# Fitting a minibinder to an acyl carrier protein

The binder covers a largely helical surface of the acyl carrier protein from Exiguobacterium sp., where exposed leucine and methionine side chains lie among aspartates and glutamates.

Target sequence: MTKEQILVDVQEAVAEKLGKDVSEITAEKSFKDDLGADSLEVMEMVMDLEDKFDITIEDEDAEKLATVGDVVAYIETKL

The binder has 78 residues and meets this surface with its second and third helices.

Starting design: SEEEDAGLPPGSPALRRRKLFRRYLRRFIKVSKFSTKQTHEFIAAVRAGDREEARENLDKIIRAHNRFGEMLIKIANL

A model of the two together, with the target as the first chain:
């Protein structure tokens, strides 16, 4: 998958989980600080992304994923 | 386990089921740890008289329990 396709898929998953418009989900956005996600919502988003991309995101790695861009870059390394 | 996986062809449905089982079991444990933490924070908030924080923690506990139900259904259907 291209990085652009990964970004689109991540945007859709995040928008759906947080009830936001996809246009609000840009690479520099922080899940907690900019998008208002609580810790359970972040945990659920990680689980949704694991299912969507059929990958495992270890807890240690998930802790480092603060922004949408962090997630896209991480998923790219796992594909 | 790796021993069980070694007896199965790559990409087989049985190997896929074992992968998903381990994934959902890991998630069950993770959500369980989260729920325990939120319960302690709920009790602390109640003792401090912080009603807004207590309600927020209680909501997280309830949502975590709903996730337990979903995960158990997924595991049962593997």

All structures and binding outcomes here are computed, and none comes from an experiment. Each step mutates the current lead, the best binder so far, and is judged against it.

## 1. Lys60Leu

Binder Lys60, on helix 3, rests against target Asp38. With leucine, predicted affinity rises, and the variant becomes the current lead. Leu60 only grazes target Asp38 and Leu40, so the contacts do not explain the gain.

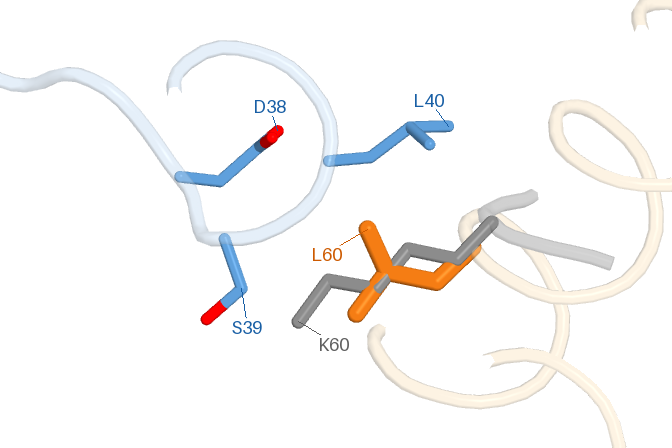
Lys60Leu beside target Asp38, Ser39 and Leu40, with the old side chain gray, the new one orange and target residues blue. The close-ups each come from a single predicted structure, whose polar contacts are dashed; the discussion ignores those that don't recur across predictions.

## 2. Arg23Ser

Binder Arg23, on helix 2, forms salt bridges with target Asp51 and Asp54. Serine leaves predicted affinity about the same and is not kept. It hydrogen-bonds to Asp51, while binder Arg27 and Lys30 find new acidic partners, which may compensate.

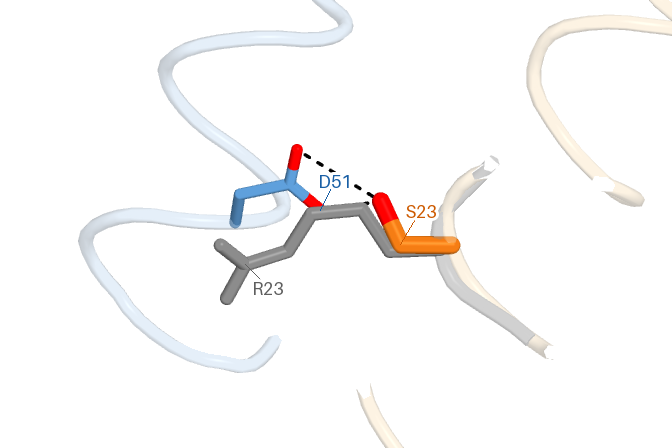
Arg23Ser near target Asp51, with the old binder overlaid on the new pose.

## 3. Lys30Asn and Arg63Met

Binder Lys30 touches target Met43 and pairs with Asp59; binder Arg63 touches target Leu40 and pairs with Asp38. The double mutant is far less likely to bind, by the model, and cannot be placed reliably. Lost charge pairing is a plausible cause, though neither mutation is isolated.

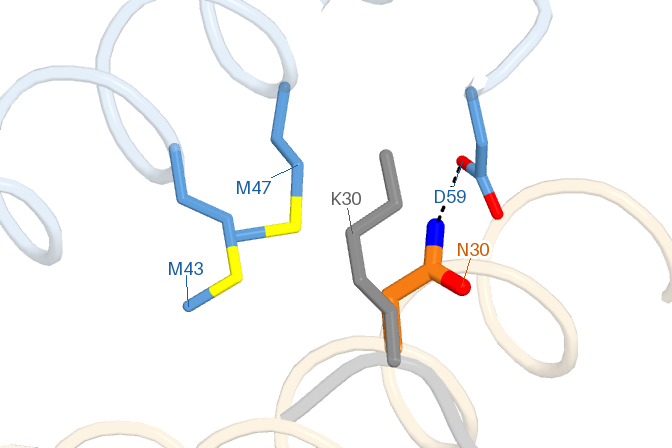
Lys30Asn with target Met43, Met47 and Asp59.

## 4. Leu60Asp

Binder Leu60 lightly brushes target Asp38 and Leu40. Aspartate is expected to hurt, so leucine stays. The new carboxylate lies close to that of Asp38, and the like charges probably repel.

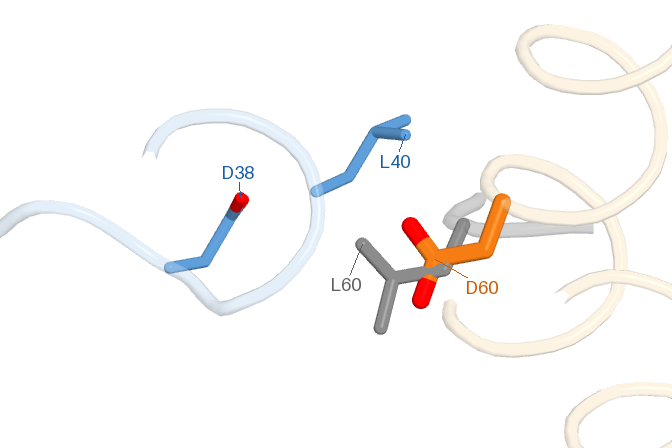
Leu60Asp beside target Asp38 and Leu40.

## 5. Arg23Lys and Gln38Leu

Binder Arg23 bridges to target Asp51 and Asp54, while binder Gln38 has no lasting partner on the target. Predicted affinity falls. Lys23 keeps only Asp51, Leu38 stays unengaged, and binder Arg16 loses Asp54. Step 2 tolerates the same losses, so the cause is unclear.

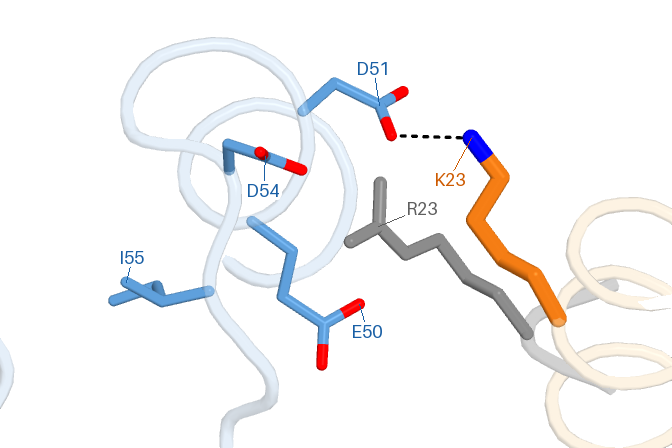
Arg23Lys with target Glu50, Asp51 and Asp54.

## 6. Arg27Asn and Val31Tyr

Binder Arg27 lies against target Met47, hydrogen-bonds to its backbone and pairs with Glu50 and Asp51. Binder Val31 scarcely reaches target Met43 and Met47. The variant is expected to be a stronger binder, and both mutations carry forward.

Tyr31 spreads across target Leu40, Met43, Glu44 and Met47 and hydrogen-bonds to Glu44, whereas Asn27 retains only the packing against Met47. The ring's coverage of this nonpolar patch probably outweighs the lost salt bridges, although the mutations are judged together.

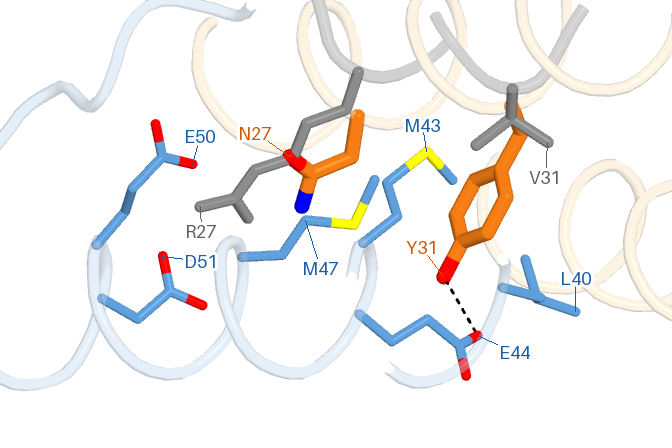
Val31Tyr and Arg27Asn with target Leu40, Met43, Glu44, Met47, Glu50 and Asp51.

## 7. Lys30Val and Ala64Ile

Binder Lys30 now touches target Met47 and pairs with Glu50 and Asp59; binder Ala64 skims target Leu40. Predicted affinity falls sharply. Val30 contacts target Met43 and Met47, and Ile64 meets Leu40. This packing may not repay the lost salt bridges, or the bulkier isoleucine may itself fit poorly.

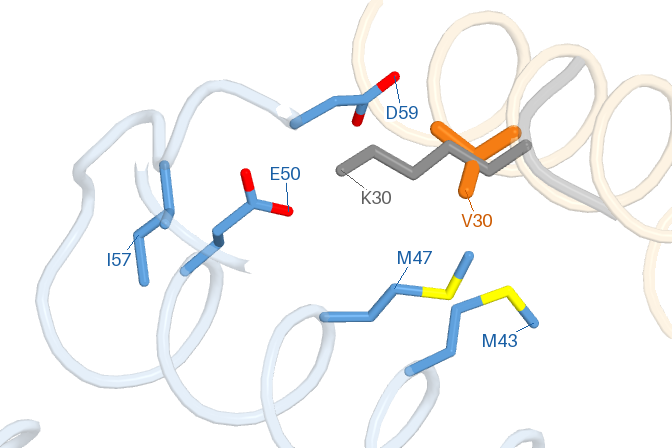
Lys30Val among target Met43, Met47, Glu50 and Asp59.

## 8. Arg26Asn and Arg63Trp

Binder Arg26 pairs with target Glu50 and hydrogen-bonds to the backbone of target Ile57; binder Arg63 holds target Asp38 and Leu40. The mutations are expected to hurt badly, and no trustworthy pose emerges. Removing positive charge from both helices probably suits this acidic surface poorly.

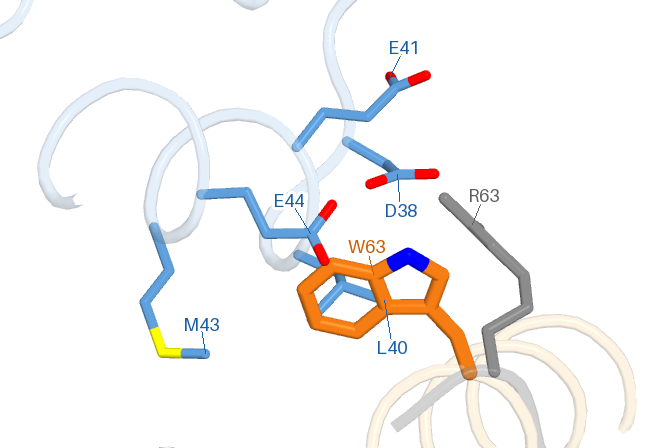
Arg63Trp near target Asp38, Leu40 and Glu44, with the variant overlaid on the earlier design's pose.

## 9. Tyr31Phe and Arg63Tyr

Binder Tyr31 covers the nonpolar patch and bonds to target Glu44, while binder Arg63 pairs with target Asp38. This variant is expected to be a much weaker binder. Phe31 contacts only target Met43 and Met47. Tyr63 meets target Leu40 and hydrogen-bonds to Glu44, but leaves Asp38 without its salt bridge. The missing charge, the missing hydroxyl at 31, or both could be responsible.

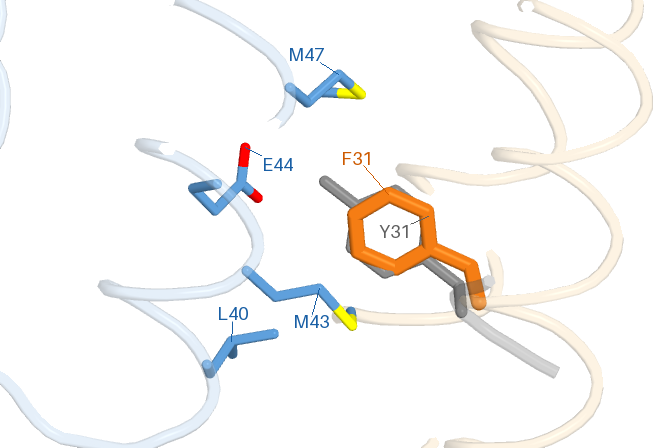
Tyr31Phe over target Leu40, Met43, Glu44 and Met47.

## 10. Arg23Lys and Asn27Arg

Binder Arg23 pairs with target Asp51, and binder Asn27 leans on target Met47. The variant is more likely to bind, by the model, and becomes the current lead.

Lys23 preserves the Asp51 contact. The restored Arg27 adds a hydrogen bond to the Met47 backbone and salt bridges to target Asp48 and Asp51. Arginine's reach and charge probably supply the gain, though a contribution from lysine cannot be excluded.

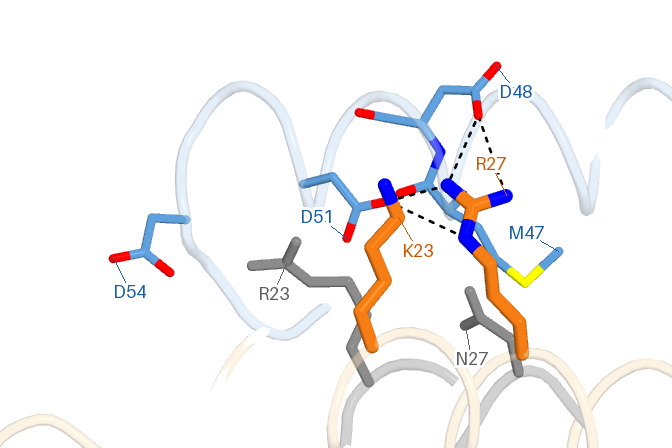
Arg23Lys and Asn27Arg with target Met47, Asp48, Asp51 and Asp54.

## 11. Arg27Pro and Tyr31Phe

Binder Arg27 engages target Met47, Asp48 and Asp51, a helical turn from where Tyr31 bonds to target Glu44. Predicted affinity falls steeply. Pro27 hardly reaches Met47, Phe31 keeps the packing without the hydrogen bond, and binder Lys23 loses Asp51. Proline, lacking a backbone amide hydrogen, may also disturb helix 2.

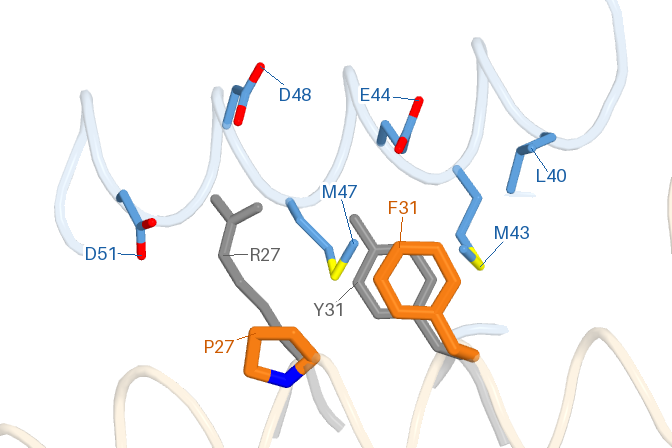
Tyr31Phe and Arg27Pro with target Leu40, Met43, Glu44, Met47, Asp48 and Asp51.

## 12. Tyr31Gly and Leu60Gln

Binder Tyr31 sits over the nonpolar patch, and Leu60 now rests on target Asp38. By the model, the mutant is much less likely to bind. Gly31 only brushes target Met43, while Gln60 gains hydrogen bonds to the target backbone at Ser39 and Leu40. These apparently cannot make up for the missing ring, and glycine may loosen the helix too.

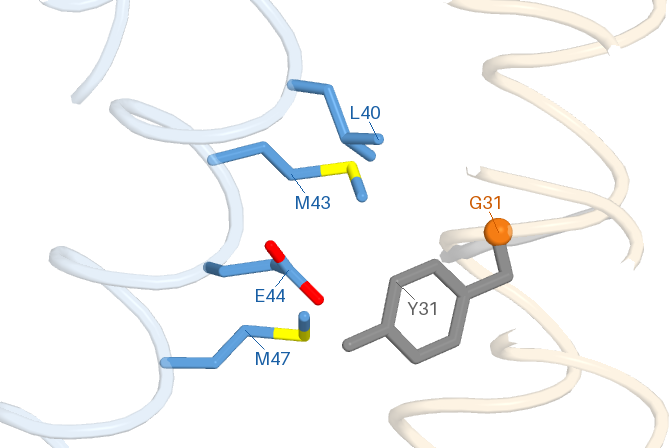
Tyr31Gly with target Leu40, Met43, Glu44 and Met47.

## 13. Arg26His and Gln38Lys

Binder Arg26 pairs with target Glu50; binder Gln38 makes no persistent contact. Predicted affinity is essentially unchanged, and the current lead stands. His26 hydrogen-bonds to Glu50 and Lys38 just reaches target Ser39, suggesting that a hydrogen bond can serve at position 26.

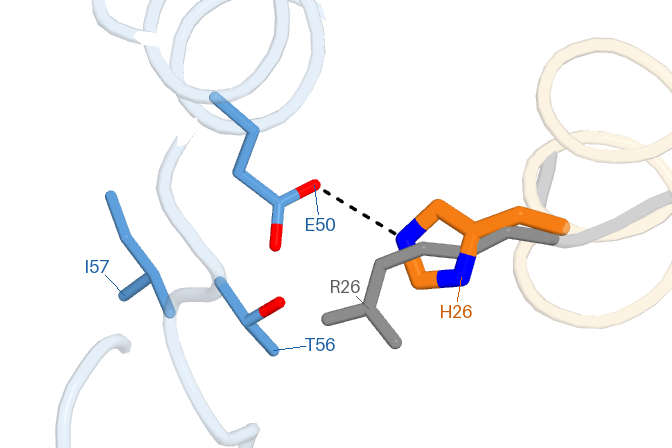
Arg26His near target Glu50, Thr56 and Ile57.

## 14. Arg26Tyr and Lys30Met

Binder Arg26 pairs with target Glu50, while binder Lys30 lies along target Met43 and Met47 and bridges to Asp59. The mutations are expected neither to help nor to hurt, and are left behind. Tyr26 hydrogen-bonds to Glu50, and both new side chains touch Met47. Binder Lys33 takes over Asp59, which may explain why losing Lys30 is tolerated here.

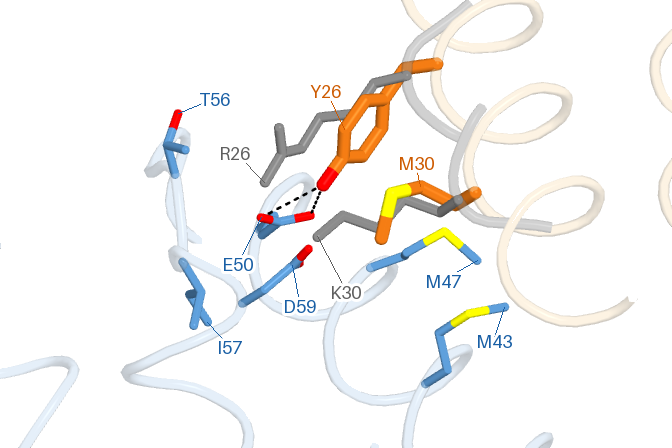
Lys30Met and Arg26Tyr with target Met43, Met47, Glu50 and Asp59.

## 15. Tyr31Asn and Leu60Ala

Binder Tyr31 spans target Leu40, Met43, Glu44 and Met47, and binder Leu60 contacts target Asp38. A far weaker binder is expected. Asn31 makes only glancing contact with the patch, as does Ala60 with Leu40, so both are probably too short to maintain the packing.

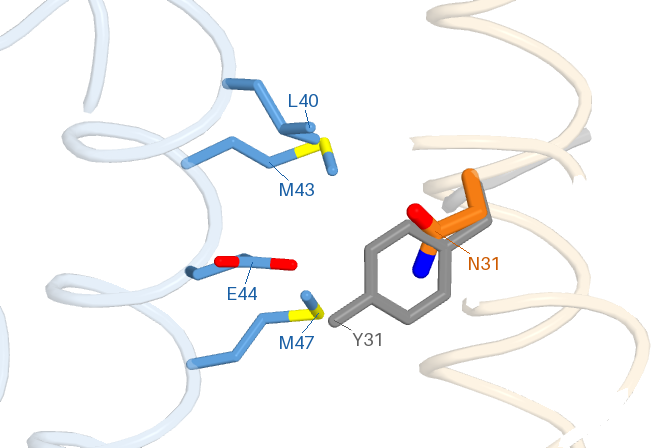
Tyr31Asn facing target Leu40, Met43, Glu44 and Met47.

## 16. Lys23Asn and Tyr31Leu

Binder Lys23 pairs with target Asp51, and binder Tyr31 occupies the nonpolar patch. These mutations are expected to hurt considerably. Asn23 loses the salt bridge, and Leu31 contacts only target Met43. Since serine is tolerated at 23 in an earlier lead, the likelier problem is that leucine cannot match the ring's reach.

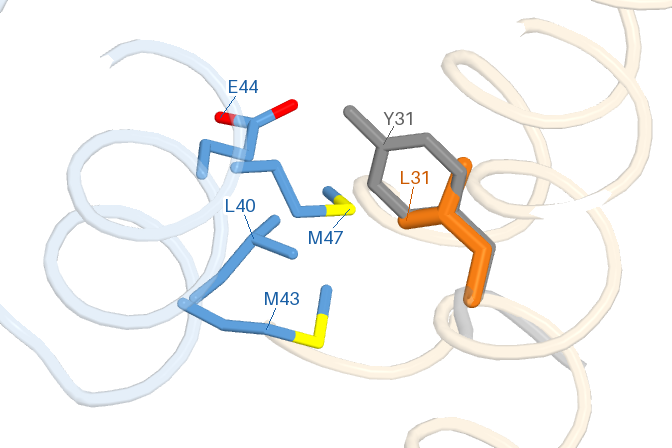
Tyr31Leu beside target Leu40, Met43, Glu44 and Met47.

## 17. Lys30Arg and Tyr31Arg

Binder Lys30 and Tyr31 share target Met43 and Met47, with polar links to target Asp59 and Glu44, respectively. Predicted affinity falls a long way. Arg30 keeps the lysine's partners and adds target Glu50 and the Ile57 backbone. Arg31 pairs with Glu44 and touches Met47, but gives up target Leu40 and Met43. Extra charge seems a poor substitute for aromatic packing, though the effects cannot be separated.

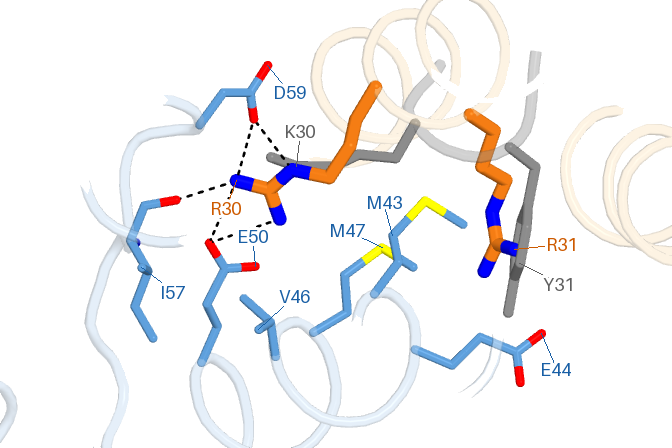
Lys30Arg and Tyr31Arg with target Met43, Glu44, Met47, Glu50, Ile57 and Asp59.

## What this target wants from a binder

The best design is the lead from step 10, expected to be a far stronger binder than the start. It carries Arg23Lys, Val31Tyr and Lys60Leu, with Arg27 restored.

Final design: SEEEDAGLPPGSPALRRRKLFRKYLRRFIKYSKFSTKQTHEFIAAVRAGDREEARENLDLIIRAHNRFGEMLIKIANL

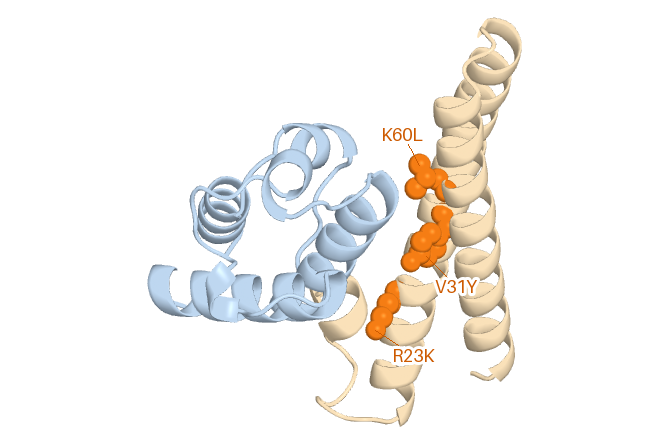
The final complex, with the target pale blue, the binder pale orange and side chains that differ from the start as orange spheres.

The predictions favor an aromatic center with a positively charged rim. Binder Tyr31 and Phe34 together cover target Leu40, Met43 and Met47, and the tyrosine hydrogen-bonds to target Glu44. Around them, binder Lys23 and Arg27 meet target Asp51, with Arg27 also reaching Asp48. Binder Arg26, Lys30, Arg63 and Arg67 pair with target Glu50, Asp59, Asp38 and Glu44, respectively. At binder position 60, leucine is favored over lysine or aspartate.

Binder positions 23 and 26 appear to accept other hydrogen-bonding side chains, and methionine is tolerated at 30 in a variant where another lysine covers target Asp59. The predictions argue against an acid beside target Asp38. They also disfavor replacing binder Tyr31 or Arg63, short uncharged residues at 30 and proline at 27, although that evidence comes entirely from paired mutations.